Interviewer: What is the target?

Designer: Ribosome-binding factor A from Gammaproteobacteria, which helps the small ribosomal subunit mature.

Interviewer: Here is the target sequence: MQGVDRTRRVAQAIAEELPAALREVKDPRVTGLITIHGVTVSRDLGVAKVRFDVLGGADTAAAVAGLHHAAGFLRSRLATALRLRRMPELRFELDPPSRIEDLLRRIGAEGGAA

And the starting 90-residue minibinder: QEERLSPARYRRILRQLLEKKRQLRDYLNKRLREIFRKRGLKPDSPKGKRIYRIGKKAIEAYIERKVRKQLELAPSGGYVDELMREIRAQ

Computed backbone of the complex, before any changes:
């Protein structure tokens, strides 16, 4: 199916370029270390669903809001960088929070007992 | 059909992943040091040294998983193992 190959290629291109574009976001709510977990593009190329998490920063809810606010800028930046005539709308979805900070807290607390 | 990575694209992917690794390591090491400070853990004590080693090992394992996950999103084809070897060497 031609459409499946095209959606996968667009998703991969977005995933490869998005980290560079994210460094250009100036919204002060977008802080911390953003890791992209996956990009899925709808069959009509209308929507790109971007799964991510945030490590650090003051507030993950604020980071999500900041990314949604920056979505138009990111869409335009990616369209130019990837030379896409049909650039999907970006929708950012937060994956479950990273457990690494919880693990470090547990190690520190349990270290007192062990 | 697998696309061949140009040398420039290979270096760009490697540079991006090394920067991600450095950022994650710096942040998580800072968090580990903050836990020591908040708990009053003595870094030169046997307990402090043990906690530090366990924490650093967990941090490095986490970084490797995140870097590999990001690498697998890129069209790197048969270069995944080679890129991971270069990343681990840094």
């Amino acid at each position: 199916m031609q459409g499946v190959d095209r959606t996968r290629r667009v998703a991969q291109a977005i995933a490869e370029e998005l980290p560079a574009a994210l460094r250009e976001v100036k919204d002060p709510r977008v802080t911390g270390l953003i890791t992209i977990h996956g990009v899925t593009v709808s069959r009509d190329l209308g929507v790109a669903k971007v799964r991510f998490d945030v490590l650090g920063g003051a507030d993950t809810a604020a980071a999500v809001a900041g990314l949604h606010h920056a979505a138009g800028f990111l869409r335009s930046r990616l369209a130019t960088a990837l030379r896409l005539r049909r650039m999907p709308e970006l929708r950012f979805e937060l994956d479950p929070p990273s457990r690494i900070e919880d693990l470090l807290r547990r190690i520190g607390a349990e270290g007192g007992a062990a | 059909q697998e696309e061949r990575l140009s040398p420039a694209r290979y270096r760009r992917i490697l540079r991006q992943l090394l920067e991600k690794k450095r950022q994650l390591r710096d942040y998580l090491n800072k968090r580990l040091r903050e836990i020591f400070r908040k708990r009053g853990l003595k870094p030169d004590s046997p307990k402090g040294k043990r906690i530090y080693r366990i924490g650093k090992k967990a941090i490095e394992a986490y970084i490797e998983r995140k870097v590999r996950k990001q690498l697998e999103l890129a069209p790197s084809g048969g270069y995944v193992d080679e890129l991971m070897r270069e990343i681990r060497a840094q």

Where do they meet?

Designer: Two binder helices cover the target's strands around Leu33 and Leu55 and its helix bearing Ile100, Leu104 and Ile107, with acidic Glu16 to one side. All structures and binding outcomes here are computed predictions, not measurements. Each mutant is built on, and compared with, the best design so far, the template.

Interviewer: Take binder Lys20 to Arg, Leu28 to Asn, Ile35 to Ala and Pro75 to His. Lys20 hydrogen-bonds to target Ile34's backbone, Leu28 touches Leu55 and Ile100, Ile35 touches Leu104, and Pro75 grazes Gln12 and Glu16. Do these improve predicted binding?

Designer: No, they make it worse. No reliable pose emerges. Losing two hydrophobic side chains may hurt, but no mutation is isolated.

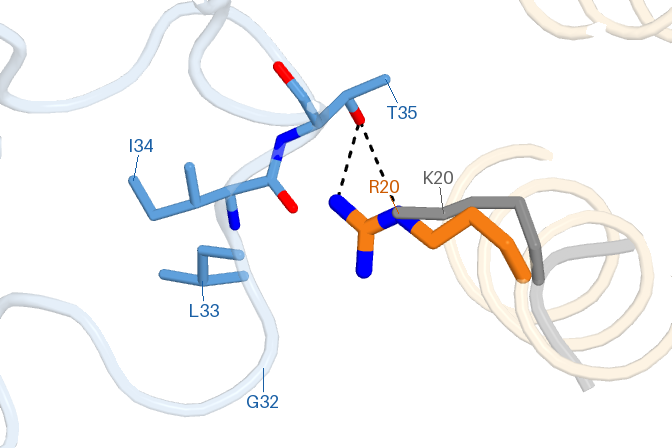
Lys20 to Arg near target Ile34 and Thr35, with the old side chain gray, the new orange and target residues blue. Each close-up shows one of several predicted models, with close polar atoms joined by dashes; a bond that most other predictions lack is treated as absent in the text.

Interviewer: Is predicted binding worse or better with Lys20 to His and Ile51 to Leu? Lys20 has that backbone bond; Ile51 touches target Ile107 and Gly111.

Designer: Better, and this becomes the template. His20 packs against and hydrogen-bonds to target Thr35, while Leu51 keeps only Ile107. A compact polar ring may suit that strand, though either mutation could be responsible.

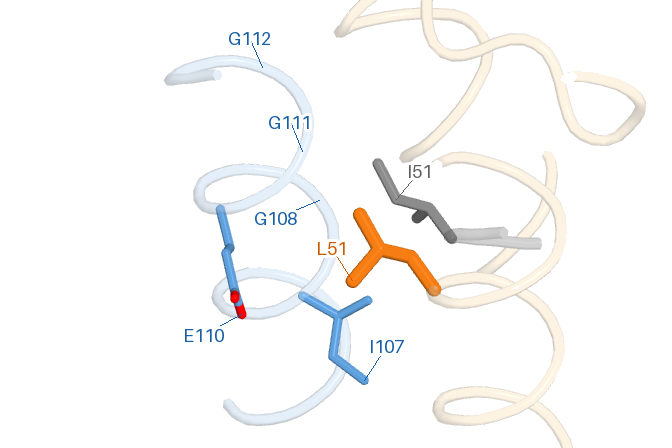
Ile51 to Leu near target Ile107 and Gly111.

Interviewer: Say we engineer Arg9 to Leu, Gln23 to Gly, Lys47 to Ile and Lys66 to Arg. On the target, Arg9 pairs with Glu16, Gln23 touches Leu33, Lys47 touches Gly111, and Lys66 engages Thr35, His37 and Asp53. Predicted gain, loss, or no real change?

Designer: A large loss, with no dependable pose. Leucine cannot form a salt bridge and glycine destabilizes helices; both may contribute.

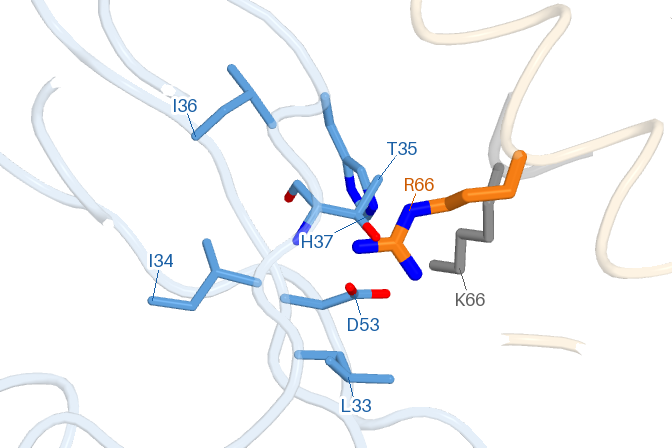
Lys66 to Arg, laid onto the template's pose, near target Thr35, His37 and Asp53.

Interviewer: Binder Glu3 only brushes target Val4 and Arg9. Does Glu3 to Pro improve predicted binding?

Designer: No, it's roughly neutral, so the template stays. Pro3 makes no lasting contact, and this loop position probably contributes little.

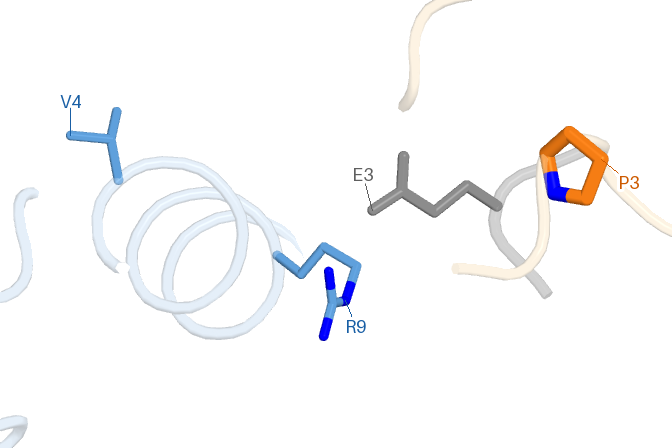
Glu3 to Pro near target Val4 and Arg9.

Interviewer: Binder Ala58 rests against target Leu103. Is modelled binding worse or better with Ala58 to Thr?

Designer: Better, and Thr58 is carried forward. It reaches both Leu103 and Ile107, while binder Phe36 gains target Ile107 and Gly108. The small branched side chain probably fills space that alanine leaves against this hydrophobic helix.

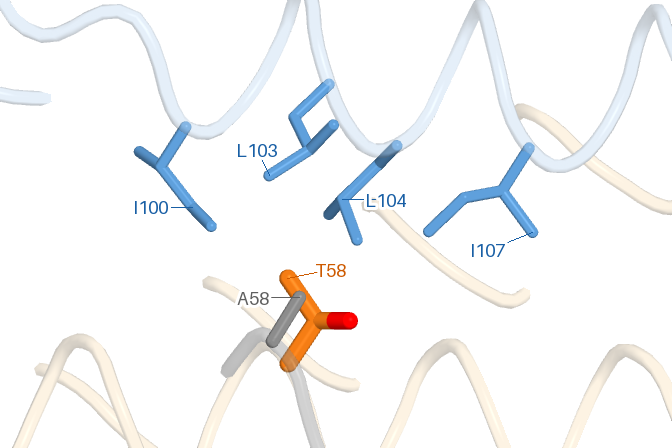
Ala58 to Thr near target Leu103 and Ile107.

Interviewer: Suppose we make Arg39 to Phe and Thr58 to Ala. Arg39 lies against target Gly108 and Ala109, Thr58 against Leu103 and Ile107. Expected gain, loss, or no real change?

Designer: Loss. Phe39 keeps the same partners, but Ala58 only grazes Ile100 and Leu103, and binder Phe36 loses its packing. Undoing the threonine plausibly contributes.

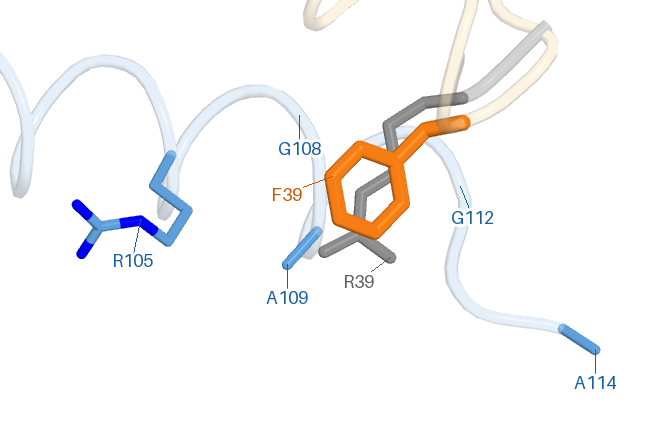
Arg39 to Phe near target Gly108 and Ala109.

Interviewer: Does Arg39 to Phe alone, at that same Gly108 and Ala109 contact, improve predicted binding?

Designer: No, it makes it far worse, and the pose becomes uncertain. The contacts don't explain why it fares worse alone than paired.

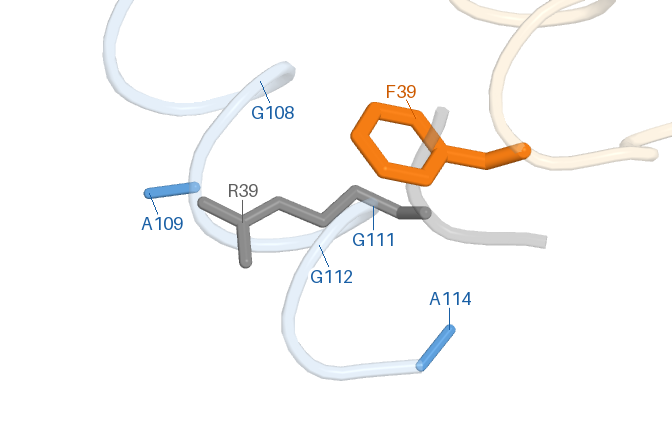
Arg39 to Phe beside target Gly108, Ala109 and Gly111.

Interviewer: Next, Gln16 to Asn, Arg39 to Ser, Gly55 to Asn and Gln70 to Met. Gln16 bonds to target Glu16's backbone and Arg39 covers Gly108 and Ala109. Gly55 skims Leu104 and Ile107; Gln70 skims Pro19, Thr35 and Ile36. Is predicted binding worse or better?

Designer: Far worse. Asn16 and Ser39 scarcely reach the target, and binder Arg31 loses its salt bridge to Glu101. Met70 meets Thr35, while Asn55 presses on Leu104 and Ile107, perhaps an awkward setting for a polar amide.

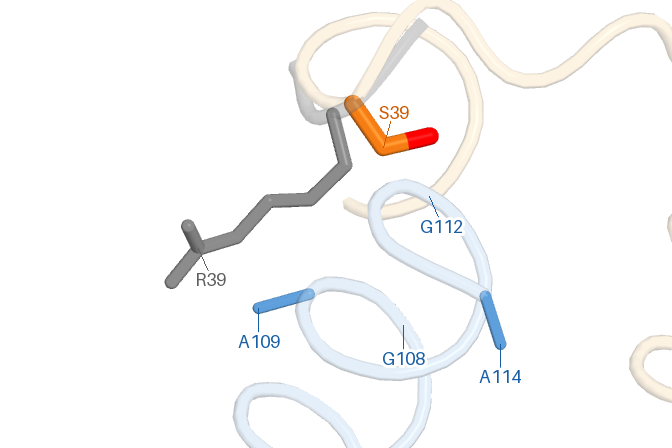
Arg39 to Ser near target Gly108 and Ala109.

Interviewer: Say we engineer Leu24 to Met, where leucine touches target Leu33. Predicted gain, loss, or no real change?

Designer: No real change, so Leu24 stays. Methionine also reaches Leu55, but binder Tyr27 loses Leu33, which may cancel any benefit.

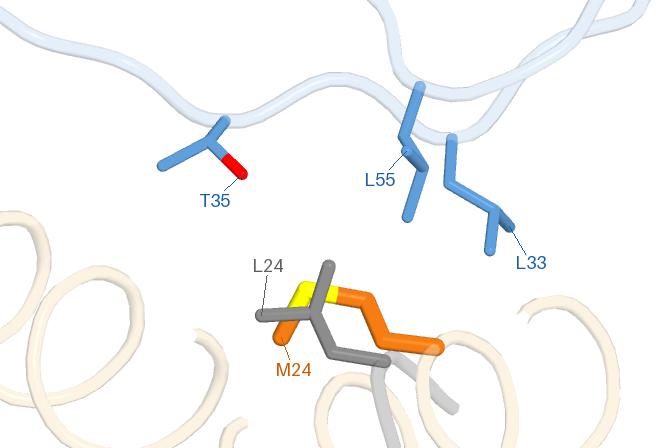
Leu24 to Met near target Leu33 and Leu55.

Interviewer: Do Glu3 to Gln and Ile13 to Met improve modelled binding? Glu3 brushes target Arg9, and Ile13 sits against Glu16.

Designer: No, they make it worse. Gln3 remains peripheral, Met13 has no stable contact, and binder Gln16 loses its backbone bond. Since position 3 tolerates proline, Met13 is the likelier cause.

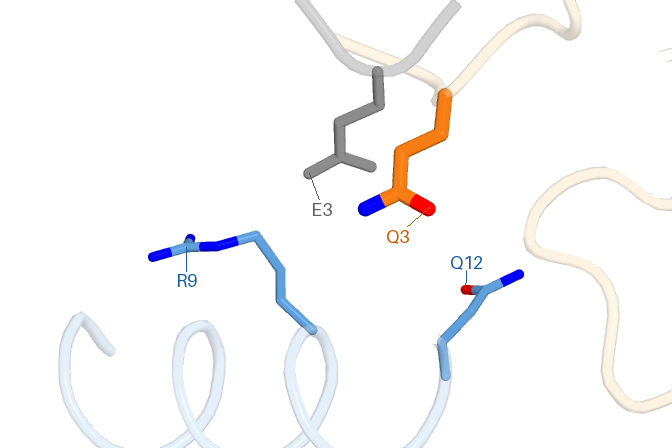
Glu3 to Gln near target Arg9 and Gln12.

Interviewer: Consider Arg4 to Pro, Gln23 to Lys, Tyr62 to Phe and Ala74 to Ile. Arg4 has no regular partner, Gln23 touches target Leu33, Tyr62 bonds to Ser98 and touches Ile100, and Ala74 grazes Gln12. Is predicted binding worse or better?

Designer: Better, and all four enter the template. Pro4 stays free and Lys23 keeps Leu33. Phe62 gives up the hydrogen bond but adds Leu55, and Ile74 reaches Ala15 and Glu16. Extra nonpolar packing may explain it, though the credit can't be divided.

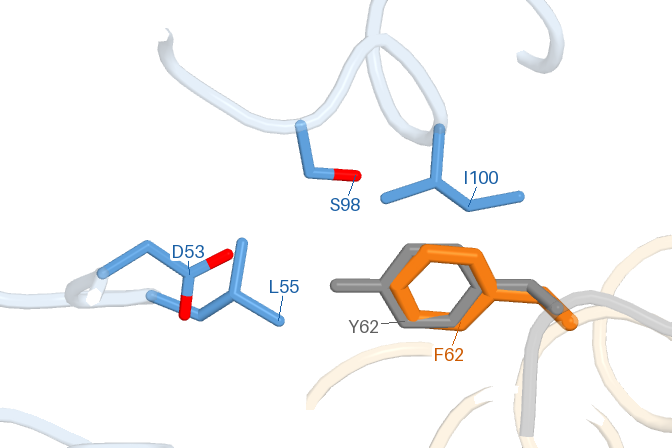
Tyr62 to Phe near target Leu55, Ser98 and Ile100.

Interviewer: Suppose we make Phe36 to Leu and Gln70 to His. Phe36 covers target Ile107 and Gly108; Gln70 skims Pro19 and Thr35. Expected gain, loss, or no real change?

Designer: Loss. His70 meets Ile36, but Leu36 hardly reaches Gly108, and binder Thr58 loses Ile107. Leucine may be too small to replace the ring.

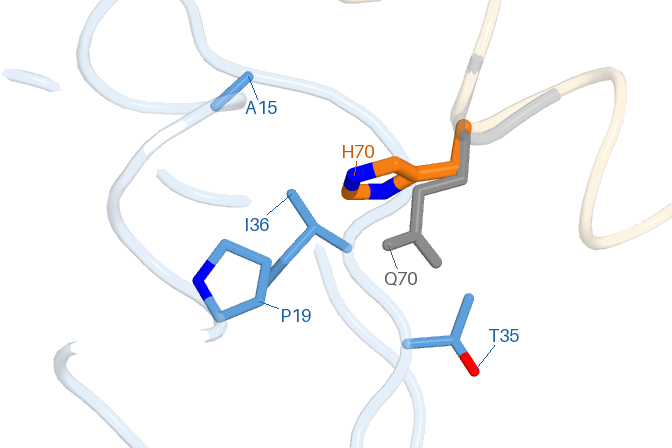
Gln70 to His near target Pro19, Thr35 and Ile36.

Interviewer: Now Lys23 to Arg, Tyr27 to Ala, Leu32 to Ile and Phe62 to Tyr. On the target, Lys23 touches Leu33; Tyr27 spans Leu33, Leu55 and Gly56 and bonds to Glu101; Leu32 touches Leu104; and Phe62 covers Leu55, Ser98 and Ile100. Do these improve predicted binding?

Designer: No, they make it far worse. Ala27 retains only a faint Leu55 contact, and binder Arg23 approaches the target's like-charged Arg23. Ile32 keeps Leu104, while Tyr62 trades Leu55 for the Ser98 bond. I suspect losing Tyr27 matters most, though it isn't isolated.

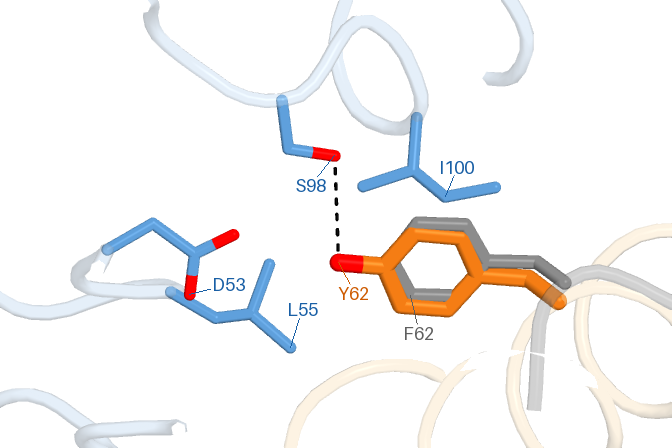
Phe62 to Tyr near target Leu55, Ser98 and Ile100.

Interviewer: On the present template, Arg39 still touches target Gly108 and Ala109. Is modelled binding worse or better with Arg39 to Phe?

Designer: Neither; essentially unchanged, so Arg39 stays. Phe39 adds target Arg105, while binder Gln16 and His20 each lose a contact. Given the earlier large loss, its effect apparently depends on the surrounding sequence.

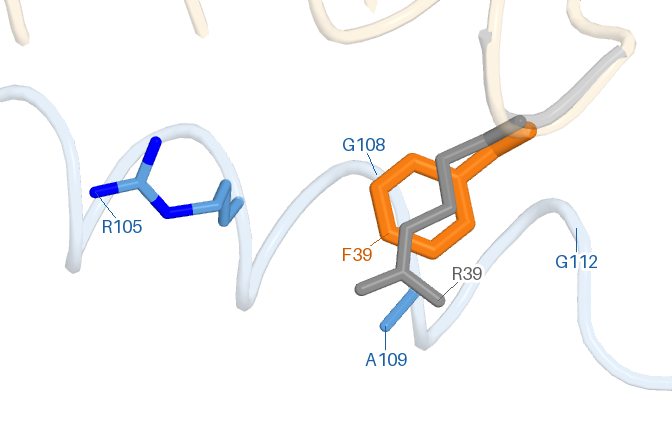
Arg39 to Phe near target Arg105, Gly108 and Ala109.

Interviewer: Say we engineer Arg39 to Phe with Gln70 to His, replacing that same packing and the light touch on target Pro19 and Thr35. Predicted gain, loss, or no real change?

Designer: No real change, and the template stands. Phe39 again adds Arg105; His70 meets Pro19 and bonds to Ala15's backbone. His70 seems tolerated, pointing to Leu36 as the earlier problem.

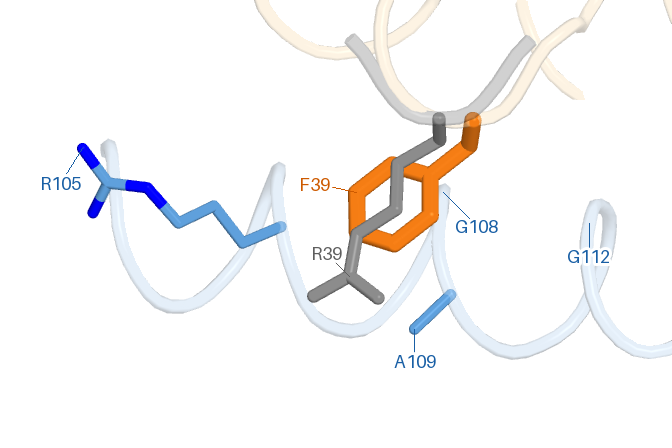
Arg39 to Phe beside target Arg105, Gly108 and Ala109.

Interviewer: Do Ile35 to Trp and Leu51 to Trp improve predicted binding? Ile35 touches target Leu104 and Arg105, and Leu51 now touches Glu110.

Designer: No, they make it far worse. Trp35 bonds to Leu104's backbone and reaches Ile107 and Gly108, and Trp51 shifts to Gly111. But binder Tyr27 and Gln16 lose hydrogen bonds, suggesting the bulky rings disturb the fit.

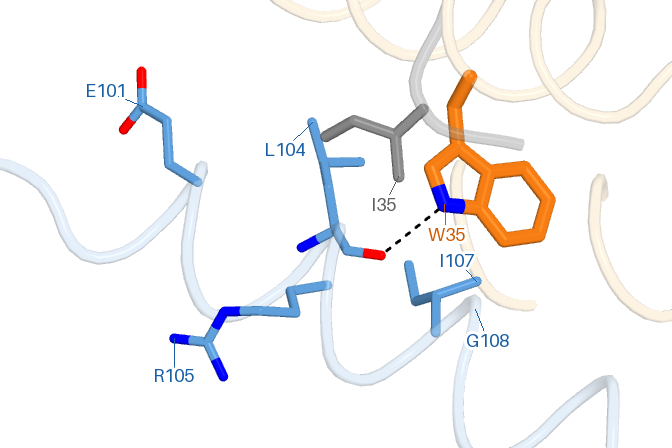
Ile35 to Trp near target Leu104, Ile107 and Gly108.

Interviewer: Which design comes out best overall?

Designer: The template carrying Pro4, His20, Lys23, Leu51, Thr58, Phe62 and Ile74. Its predicted binding is far better than the starting design's, with a confidently modelled interface. Its sequence is: QEEPLSPARYRRILRQLLEHKRKLRDYLNKRLREIFRKRGLKPDSPKGKRLYRIGKKTIEAFIERKVRKQLELIPSGGYVDELMREIRAQ

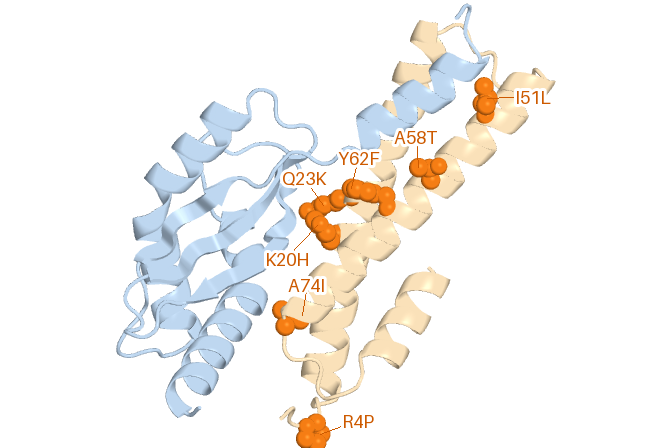
The final complex, with target pale blue, binder pale orange and side chains differing from the start as orange spheres.

Interviewer: What does this target want from a binder?

Designer: The predictions favor snug, largely nonpolar packing along the target helix from Ile100 to Gly108, supplied by binder Leu28, Leu32, Ile35, Phe36, Ile54 and Ile59, with a small branched threonine at 58, the one improvement traced to a single mutation. They also favor aromatic rings at binder 27 and 62 over target Leu55, histidine at 20 against Thr35, and isoleucine at 74 beside Ala15.

Around that core, the best model pairs positive binder residues with target acids: Arg9 and Arg12 with Glu16, Arg31 with Glu101, Arg50 with Glu110, and Lys66 with Asp53. The predictions argue against shrinking binder 27 or 36, putting polar amides at 28 or 55, or placing tryptophan at both 35 and 51, though all of these appear only in combined mutants.